Biochemist: The target is a bacterial RelE/ParE family toxin from a type II toxin-antitoxin system: MKIVWTQLALADLDAAYNYIAASNPNAAIDIIDHIEKALDQLIKYPEIGQFCRFPGTRELIITRTPFIIPYRVQADQIEILAIIHGARRWSDKL

The starting nanobody, numbered sequentially along its chain, is: QVQLQESGGGLVQAGGSLRLSCAASGTSLILAIMGWYRQAPGKEREFVATITFSGGTNYADSVKGRFTISRDNAKNTVYLQMNSLKPEDTAVYYCAVDRSGYGDYDYWGQGTQVTVSS

Structure prediction before any mutation:
Amino acid sequence: MKIVWTQLALADLDAAYNYIAASNPNAAIDIIDHIEKALDQLIKYPEIGQFCRFPGTRELIITRTPFIIPYRVQADQIEILAIIHGARRWSDKL
Amino acid sequence: QVQLQESGGGLVQAGGSLRLSCAASGTSLILAIMGWYRQAPGKEREFVATITFSGGTNYADSVKGRFTISRDNAKNTVYLQMNSLKPEDTAVYYCAVDRSGYGDYDYWGQGTQVTVSS
Repeated sequence: MKIVWTQLALADLDAAYNYIAASNPNAAIDIIDHIEKALDQLIKYPEIGQFCRFPGTRELIITRTPFIIPYRVQADQIEILAIIHGARRWSDKL
Repeated sequence: QVQLQESGGGLVQAGGSLRLSCAASGTSLILAIMGWYRQAPGKEREFVATITFSGGTNYADSVKGRFTISRDNAKNTVYLQMNSLKPEDTAVYYCAVDRSGYGDYDYWGQGTQVTVSS
């Protein structure tokens, strides 16, 4: 089981990182570390996230961060679809 | 343990081309901002190029239009294509992982020598 990132999700990561790092560089480092750890858990437990409003899609809440990761489990991979800030309108992204 | 290994350096005539590679082991590069830096003898390390998570790039003015940074996440490798090389490009080239986002690189490669003869 491997992690695959969509281009949208990678662009979301750029945006989240740059926004946080501009005012709080340590928080930006922490966000990346929390995402990495959450993805390690997701590899072990692909169904750990809750089903979300889109069929076949789950959401993983990244603990101690405001971020949510929509993802999809496929036969041999976990596809990271986006990174959403919990306070933002997600319709701007999907 | 994270290790970065550069390769592809060597001696080349002015106007020639080289492609540098930076292979990572012990971690996936997809969650890294990657950079190339260079240091000529007796000078400070200088920025060359960076590539972000989504593939956004930035270059030093001295190399724009001649150098291209790219990444291959499947091979866990970052490249620097160097065209139209000049003698002033002579330096040791280092790749680096920037997980801090402020140029405070956590991991550096050992460097590869590029020498451009006139």

Structural biologist: All the structures and binding effects we discuss are computed predictions, not measurements.

Biochemist: The first mutant has tyrosine in place of the binder's Ile30, phenylalanine in place of Arg99 and isoleucine in place of Gly101. Ile30 rests against target Trp5 and Leu10. The other two make backbone hydrogen bonds to target Tyr17, and Arg99 forms salt bridges with target Asp33 and Glu36. Do these mutations bring stronger binding?

Structural biologist: No, predicted binding weakens, so the starting design remains the parent sequence. No reliable pose emerges. Removing a positive charge beside two carboxylates may contribute.

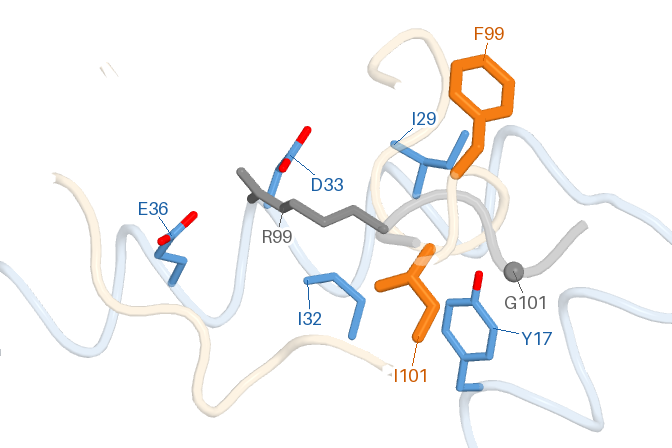
Phenylalanine at 99 and isoleucine at 101, overlaid on the parent pose near target Tyr17, Asp33 and Glu36, with old side chains gray, new ones orange and target residues blue. Throughout, dashed lines are the polar contacts of just the one model drawn; only those that persist from model to model count as bonds in the text.

Biochemist: Take arginine in place of the binder's Ala32 and serine in place of Gly56, neither of which steadily touches the target. Is the effect on affinity positive, negative or null?

Structural biologist: Strongly positive in the prediction, and this becomes the parent sequence. Arg32 takes over the salt bridge to target Glu36 from binder Arg99, while Ser56 grazes target Asp14. The new charge pair is a plausible reason, though the two mutations aren't separated.

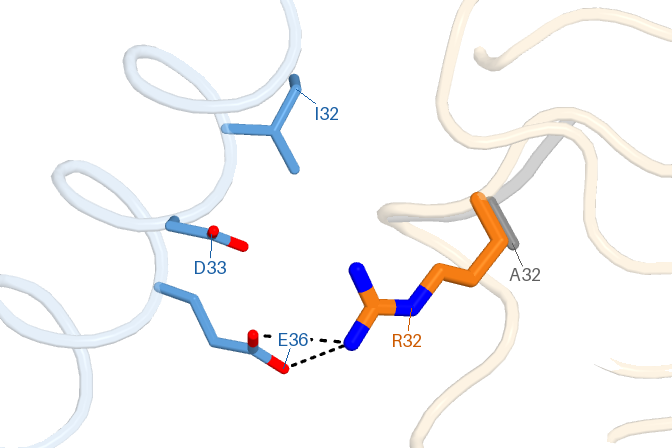
Arginine in place of Ala32, with target Ile32, Asp33 and Glu36.

Biochemist: Now glycine in place of the binder's Ser54 and arginine in place of Gly101. Ser54 lies against target Leu10 and Ala11, hydrogen bonding to target Gln7 and Asp14 through its backbone and to Asp14 through its hydroxyl. Gly101 brushes target Tyr17. This would impair recognition: true?

Structural biologist: True, predicted recognition suffers badly, and the binder can't be placed with confidence. Losing the hydroxyl may matter in this parent sequence, but either mutation could be responsible.

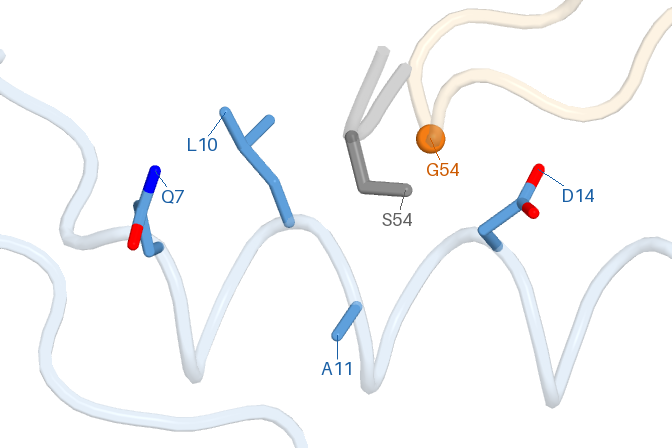
Glycine in place of Ser54, with target Gln7, Leu10, Ala11 and Asp14.

Biochemist: Consider proline in place of that same Ser54, with isoleucine in place of binder Tyr102, which leans on target Pro25. The claim is that this binds better. Agree or disagree?

Structural biologist: Disagree; it is predicted to bind far worse, with no dependable pose. Proline lacks both a hydroxyl and a backbone NH, which probably suits the pocket around target Asp14 poorly.

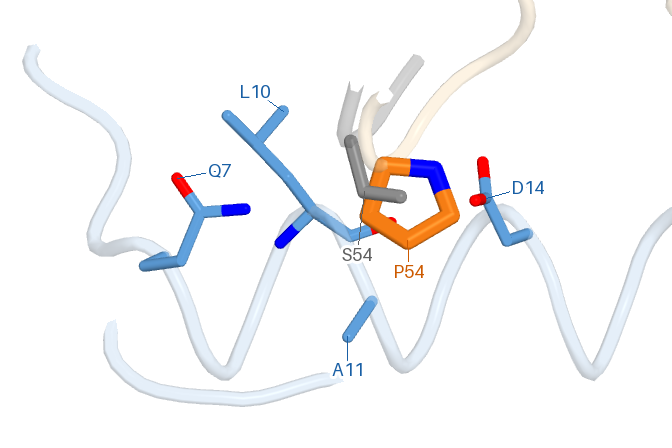
Proline in place of Ser54, near target Gln7 and Asp14.

Biochemist: Suppose glycine in place of Ser54 comes with threonine in place of binder Ser100, which skims target Tyr17, Pro25 and Ile29. Does binding strengthen?

Structural biologist: No, modelled binding weakens sharply. Thr100 settles against target Pro25 and Ile29, but Gly54 only grazes target Leu10 and Asp14. Binder Ser56 gains a hydrogen bond to Asp14, while the backbone bonds from binder positions 53 and 54 disappear. I infer that CDR2 loses its seating here.

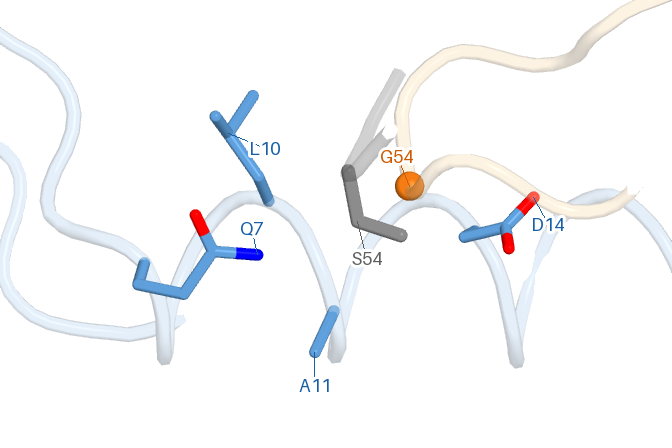
Glycine in place of Ser54, beside target Leu10 and Asp14.

Biochemist: Next are leucine in place of the binder's Thr52, alanine in place of Thr57 and glycine in place of Tyr102. Thr52 hydrogen bonds to target Asp14, Thr57 has no steady contact, and Tyr102 meets target Pro25. Is the effect positive, negative or null?

Structural biologist: Positive, by prediction, and all three enter the parent sequence. Leu52 lies against target Asp14, while Ala57 and Gly102 make no lasting contact. The contacts don't explain the gain.

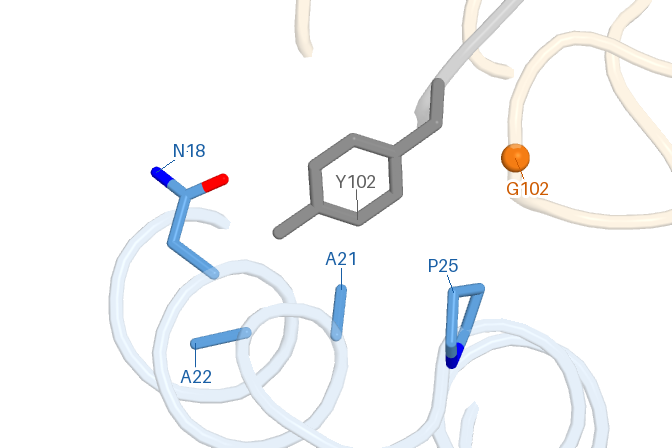
Glycine in place of Tyr102, with target Ala21, Ala22 and Pro25.

Biochemist: Now valine in place of the binder's Phe53 and leucine in place of Arg99. Phe53 nestles among target Leu13, Asp14, Tyr17 and Ile32, with a backbone bond to Asp14. Arg99 pairs with target Asp33. Is it true that recognition would suffer?

Structural biologist: True, and severely in the prediction, which finds no convincing pose. Valine probably can't fill the ring's space, and leucine can't form a salt bridge.

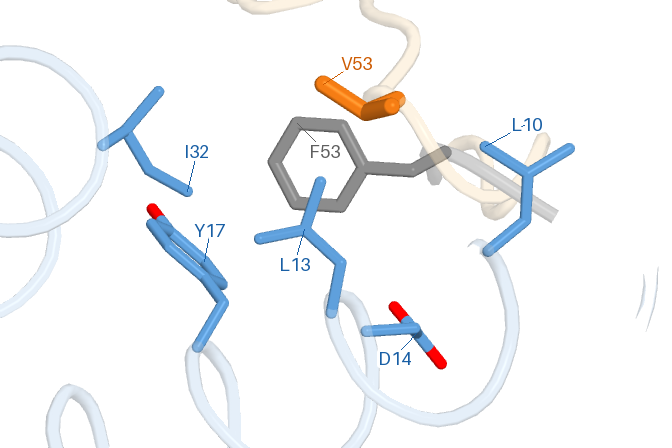
Valine in place of Phe53, with target Leu13, Tyr17 and Ile32.

Biochemist: Glutamate in place of the binder's Asp98 and serine in place of Gly102 change two residues without steady target contacts. Would you agree that this binds better?

Structural biologist: I'd disagree; predicted binding is about equal, and the parent sequence stays. Glu98 still has no steady partner and Ser102 just reaches target Asp33, so both seem peripheral.

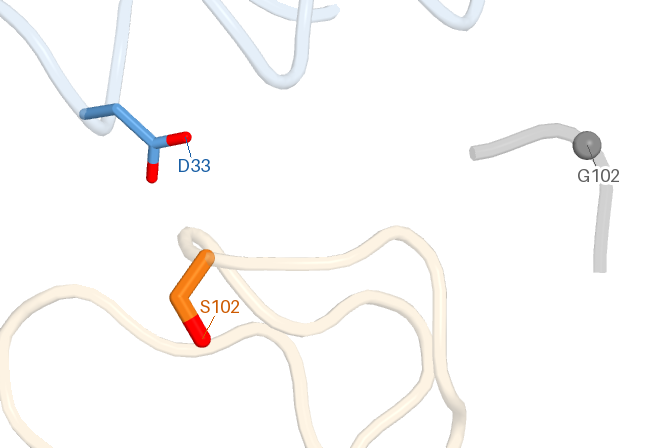
Serine in place of Gly102 near target Asp33, with the parent overlaid on the mutant's pose.

Biochemist: What about isoleucine in place of both Phe53 and Arg99, the binder's ring beside target Tyr17 and its partner for target Asp33? Does stronger binding result?

Structural biologist: No, computed binding is much weaker, and the pose is uncertain. Hydrophobic side chains alone apparently can't stand in for that ring and charge together.

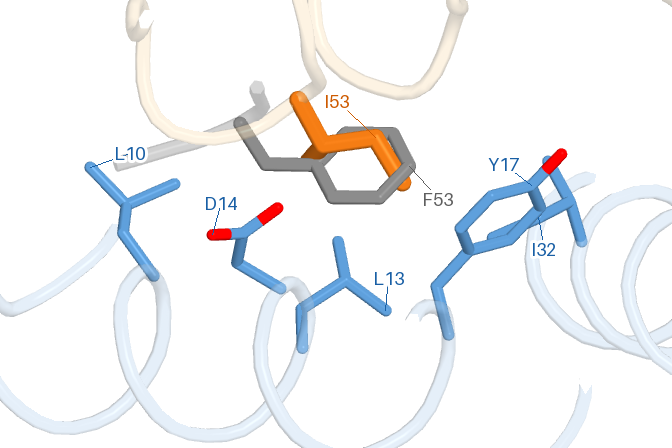
Isoleucine in place of Phe53, with target Leu13, Tyr17 and Ile32.

Biochemist: Keep Arg99, then, with isoleucine in place of the binder's Phe53, phenylalanine in place of Ile30 and alanine in place of Gly102. Ile30 touches target Trp5 and Leu10, and Gly102 nothing steadily. Positive, negative or null?

Structural biologist: Strongly negative for predicted affinity, without a trustworthy pose. Losing the ring at 53 is a recurring suspect, though extra bulk at 30 could also hurt.

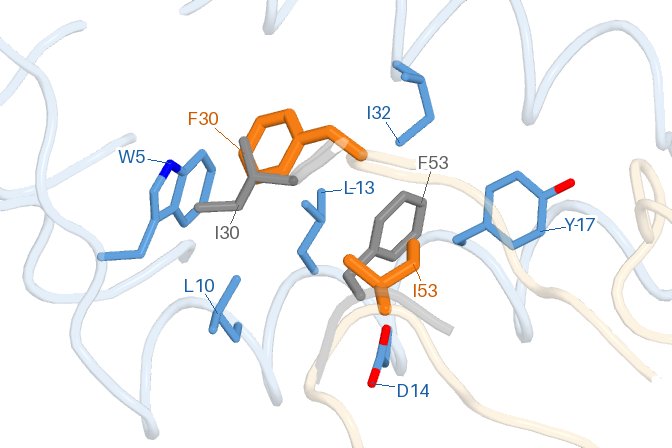
Isoleucine at 53 and phenylalanine at 30, with target Trp5, Leu10 and Tyr17.

Biochemist: Histidine in place of Phe53 and proline in place of Ser54 change two binder residues that hydrogen bond to target Asp14. Recognition would be impaired: true?

Structural biologist: True, it is predicted to be greatly impaired, and no clear pose forms. Histidine is smaller and more polar than phenylalanine, and proline restricts the backbone, so either might unseat the loop.

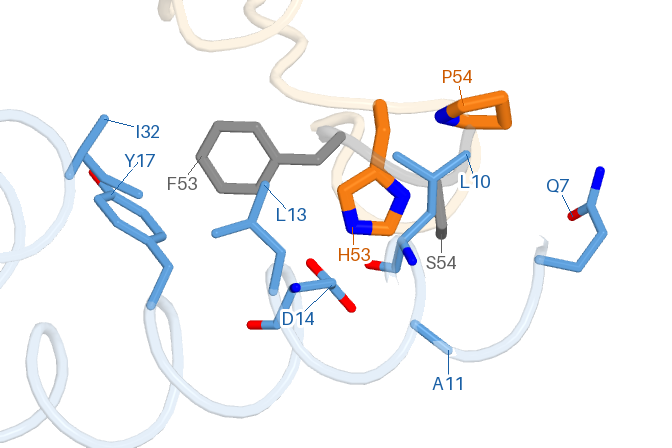
Histidine at 53 and proline at 54, with target Gln7, Asp14 and Tyr17.

Biochemist: Take valine in place of the binder's Ile30, leucine in place of Phe53 and valine in place of Ser100. The first two cover the target's Trp5 and Tyr17 patches, respectively, and Ser100 grazes target Ile29. A better binder: agree or disagree?

Structural biologist: Disagree; it is expected to bind far worse. There is no reliable pose to inspect, but trimming two hydrophobic contacts at once may leave the interface underfilled.

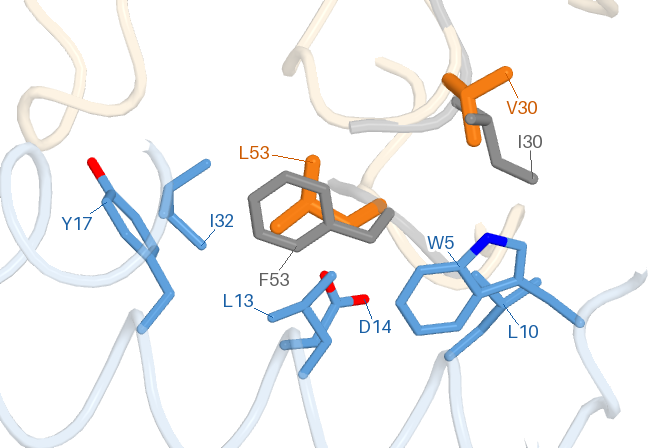
Leucine at 53 and valine at 30, with target Trp5, Leu13 and Tyr17.

Biochemist: Now alanine in place of the binder's Arg32, which pairs with target Glu36, and arginine in place of Leu52, which touches target Asp14. Does this strengthen binding?

Structural biologist: No, predicted binding falls steeply, and the nanobody sits differently. Ala32 has no steady contact, while Arg52 lies against target Glu36 and pairs with target Asp40. Moving the positive charge may draw the binder into a poorer orientation.

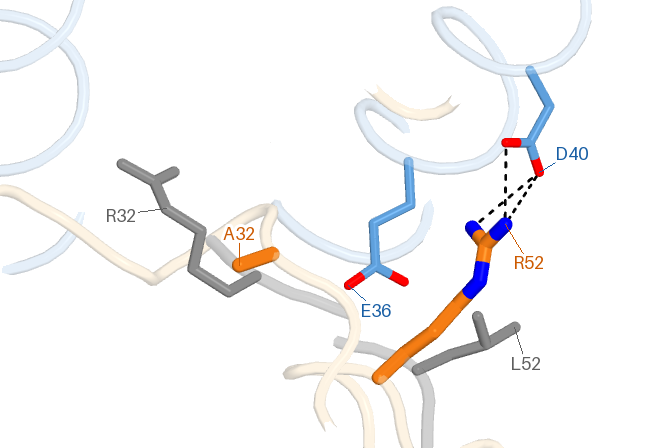
Arginine at 52 and alanine at 32 with target Glu36 and Asp40, the parent overlaid on the mutant's pose.

Biochemist: Consider threonine in place of the binder's Ile30, beside target Trp5 and Leu10, and lysine in place of Arg32, opposite target Glu36. Is the effect positive, negative or null?

Structural biologist: Roughly null as modelled, so the parent sequence stays. Lys32 keeps the salt bridge, Thr30 touches its neighbours only lightly, and binder Leu52 gains contact with target Tyr17. Either positive side chain seems to serve at 32.

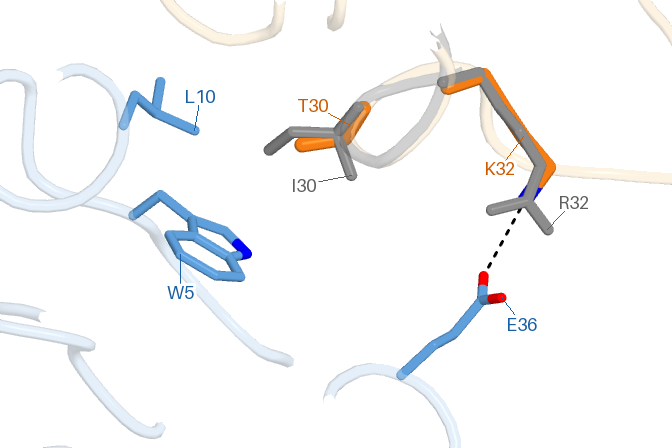
Threonine at 30 and lysine at 32, with target Trp5, Leu10 and Glu36.

Biochemist: Next come glycine in place of the binder's Ser54 and arginine in place of Gly101 again. Ser54 still bonds to target Gln7 and Asp14, and Gly101 brushes target Tyr17. This would impair recognition: true?

Structural biologist: Not true; predicted recognition improves, and this becomes the parent sequence. Arg101 pairs with target Asp33 and Glu36. Gly54 keeps the backbone bonds, and the backbones of binder Gly55 and Ser56 now also bond to target Asp14. Binder Leu52 gains packing with target Tyr17, while binder Phe53 loses its packing with Asp14.

The same pair fares badly before Leu52, Ala57 and Gly102 are present. Perhaps that background lets the loops settle differently around the target's carboxylates.

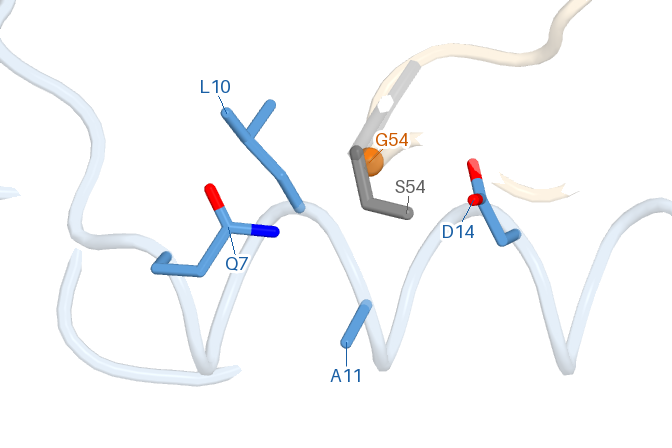
Glycine in place of Ser54, with target Gln7, Leu10 and Asp14.

Biochemist: Now tryptophan in place of the binder's Leu31, which touches target Trp5 and Glu36, and phenylalanine in place of Gly55, whose backbone bonds to target Asp14. The claim is better binding. Do you agree?

Structural biologist: I disagree; it is predicted to bind worse. Trp31 adds contacts with target Ile32, Ile35 and Leu39, Phe55 with target Gln7, Leu10 and Ala11, and binder Arg101 with target Ile29. However, binder Gly54 loses its backbone bond to Gln7. The bulk may strain the fit more than the added contact repays.

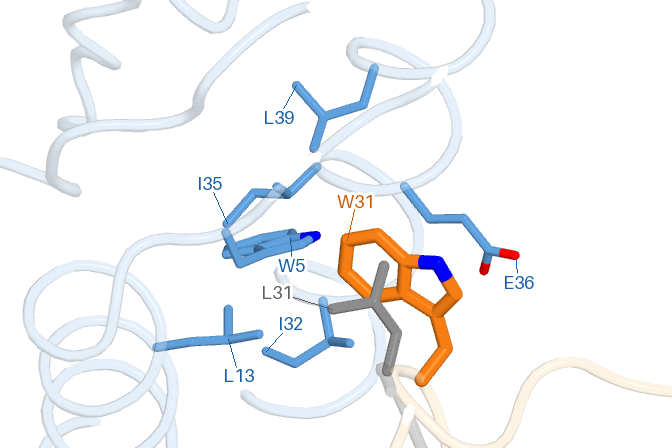
Tryptophan in place of Leu31, with target Trp5, Ile35, Glu36 and Leu39.

Biochemist: Take lysine in place of the binder's Leu52, which lies against target Asp14 and Tyr17, and serine in place of Gly54, whose backbone bonds to target Gln7 and Asp14. Does binding get stronger?

Structural biologist: No, computed binding weakens. Lys52 hydrogen bonds to target Asn18 but leaves Tyr17. Ser54 regains target Leu10 and its hydroxyl bond to Asp14, and binder Phe53 rests against Asp14 again. Yet binder Gly55 and Ser56 lose their bonds to that aspartate, which may outweigh the gains.

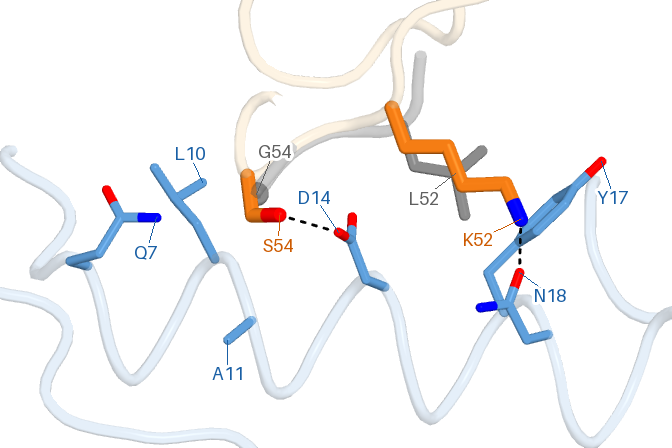
Serine at 54 and lysine at 52, with target Asp14, Tyr17 and Asn18.

Biochemist: Consider glutamine in place of the binder's Leu31 and valine in place of both Leu52 and Arg101. On the target, Leu31 meets Trp5 and Glu36, Leu52 meets Asp14 and Tyr17, and Arg101 pairs with Asp33 and Glu36. Positive, negative or null?

Structural biologist: Strongly negative in the prediction, with no credible pose. Valine can't keep those salt bridges, and replacing both leucines probably costs packing too.

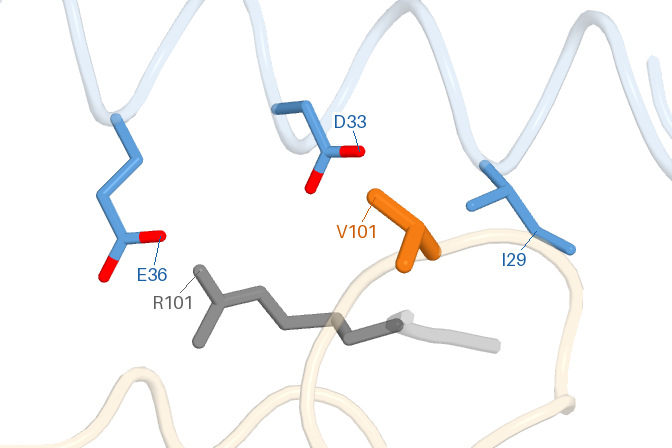
Valine in place of Arg101, overlaid on the parent pose near target Ile29, Asp33 and Glu36.

Biochemist: Which design comes out best overall?

Structural biologist: The one carrying Arg32, Leu52, Gly54, Ser56, Ala57, Arg101 and Gly102. It has a confidently modelled interface and is predicted to bind far better than the start: QVQLQESGGGLVQAGGSLRLSCAASGTSLILRIMGWYRQAPGKEREFVATILFGGSANYADSVKGRFTISRDNAKNTVYLQMNSLKPEDTAVYYCAVDRSRGGDYDYWGQGTQVTVSS

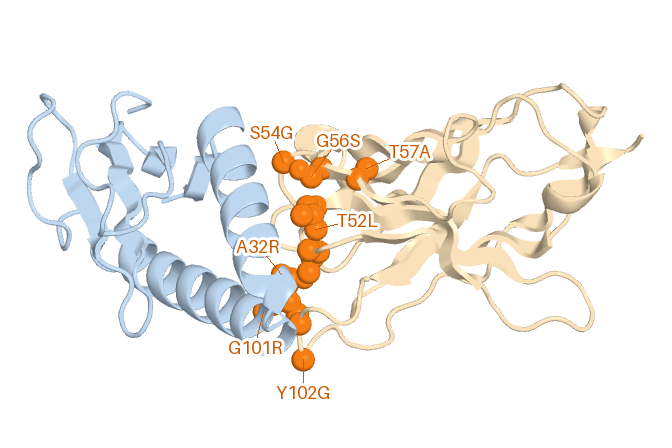
The whole final complex, with the target pale blue, the binder pale orange and side chains that differ from the start as orange spheres.

Biochemist: So what does this target want from a binder?

Structural biologist: The mutations come in groups, so individual roles are inferred. The predictions favor phenylalanine at binder position 53, against target Leu13, Tyr17 and Ile32, with binder Leu52 and Ile33 also meeting Tyr17. They favor a compact Gly54, Gly55 and Ser56 turn that hydrogen bonds to target Asp14, although glycine at 54 succeeds only alongside the other retained mutations.

They also favor positive charge facing target Asp33 and Glu36, from arginine or lysine at binder position 32 and arginine at 101. Medium-sized side chains at binder positions 30 and 31 cover target Trp5.

They disfavor mutants that replace Phe53, put proline at 54, add aromatic bulk at 30, 31 or 55, place positive charge at 52, or remove the binder's salt bridges to the target's acidic patch.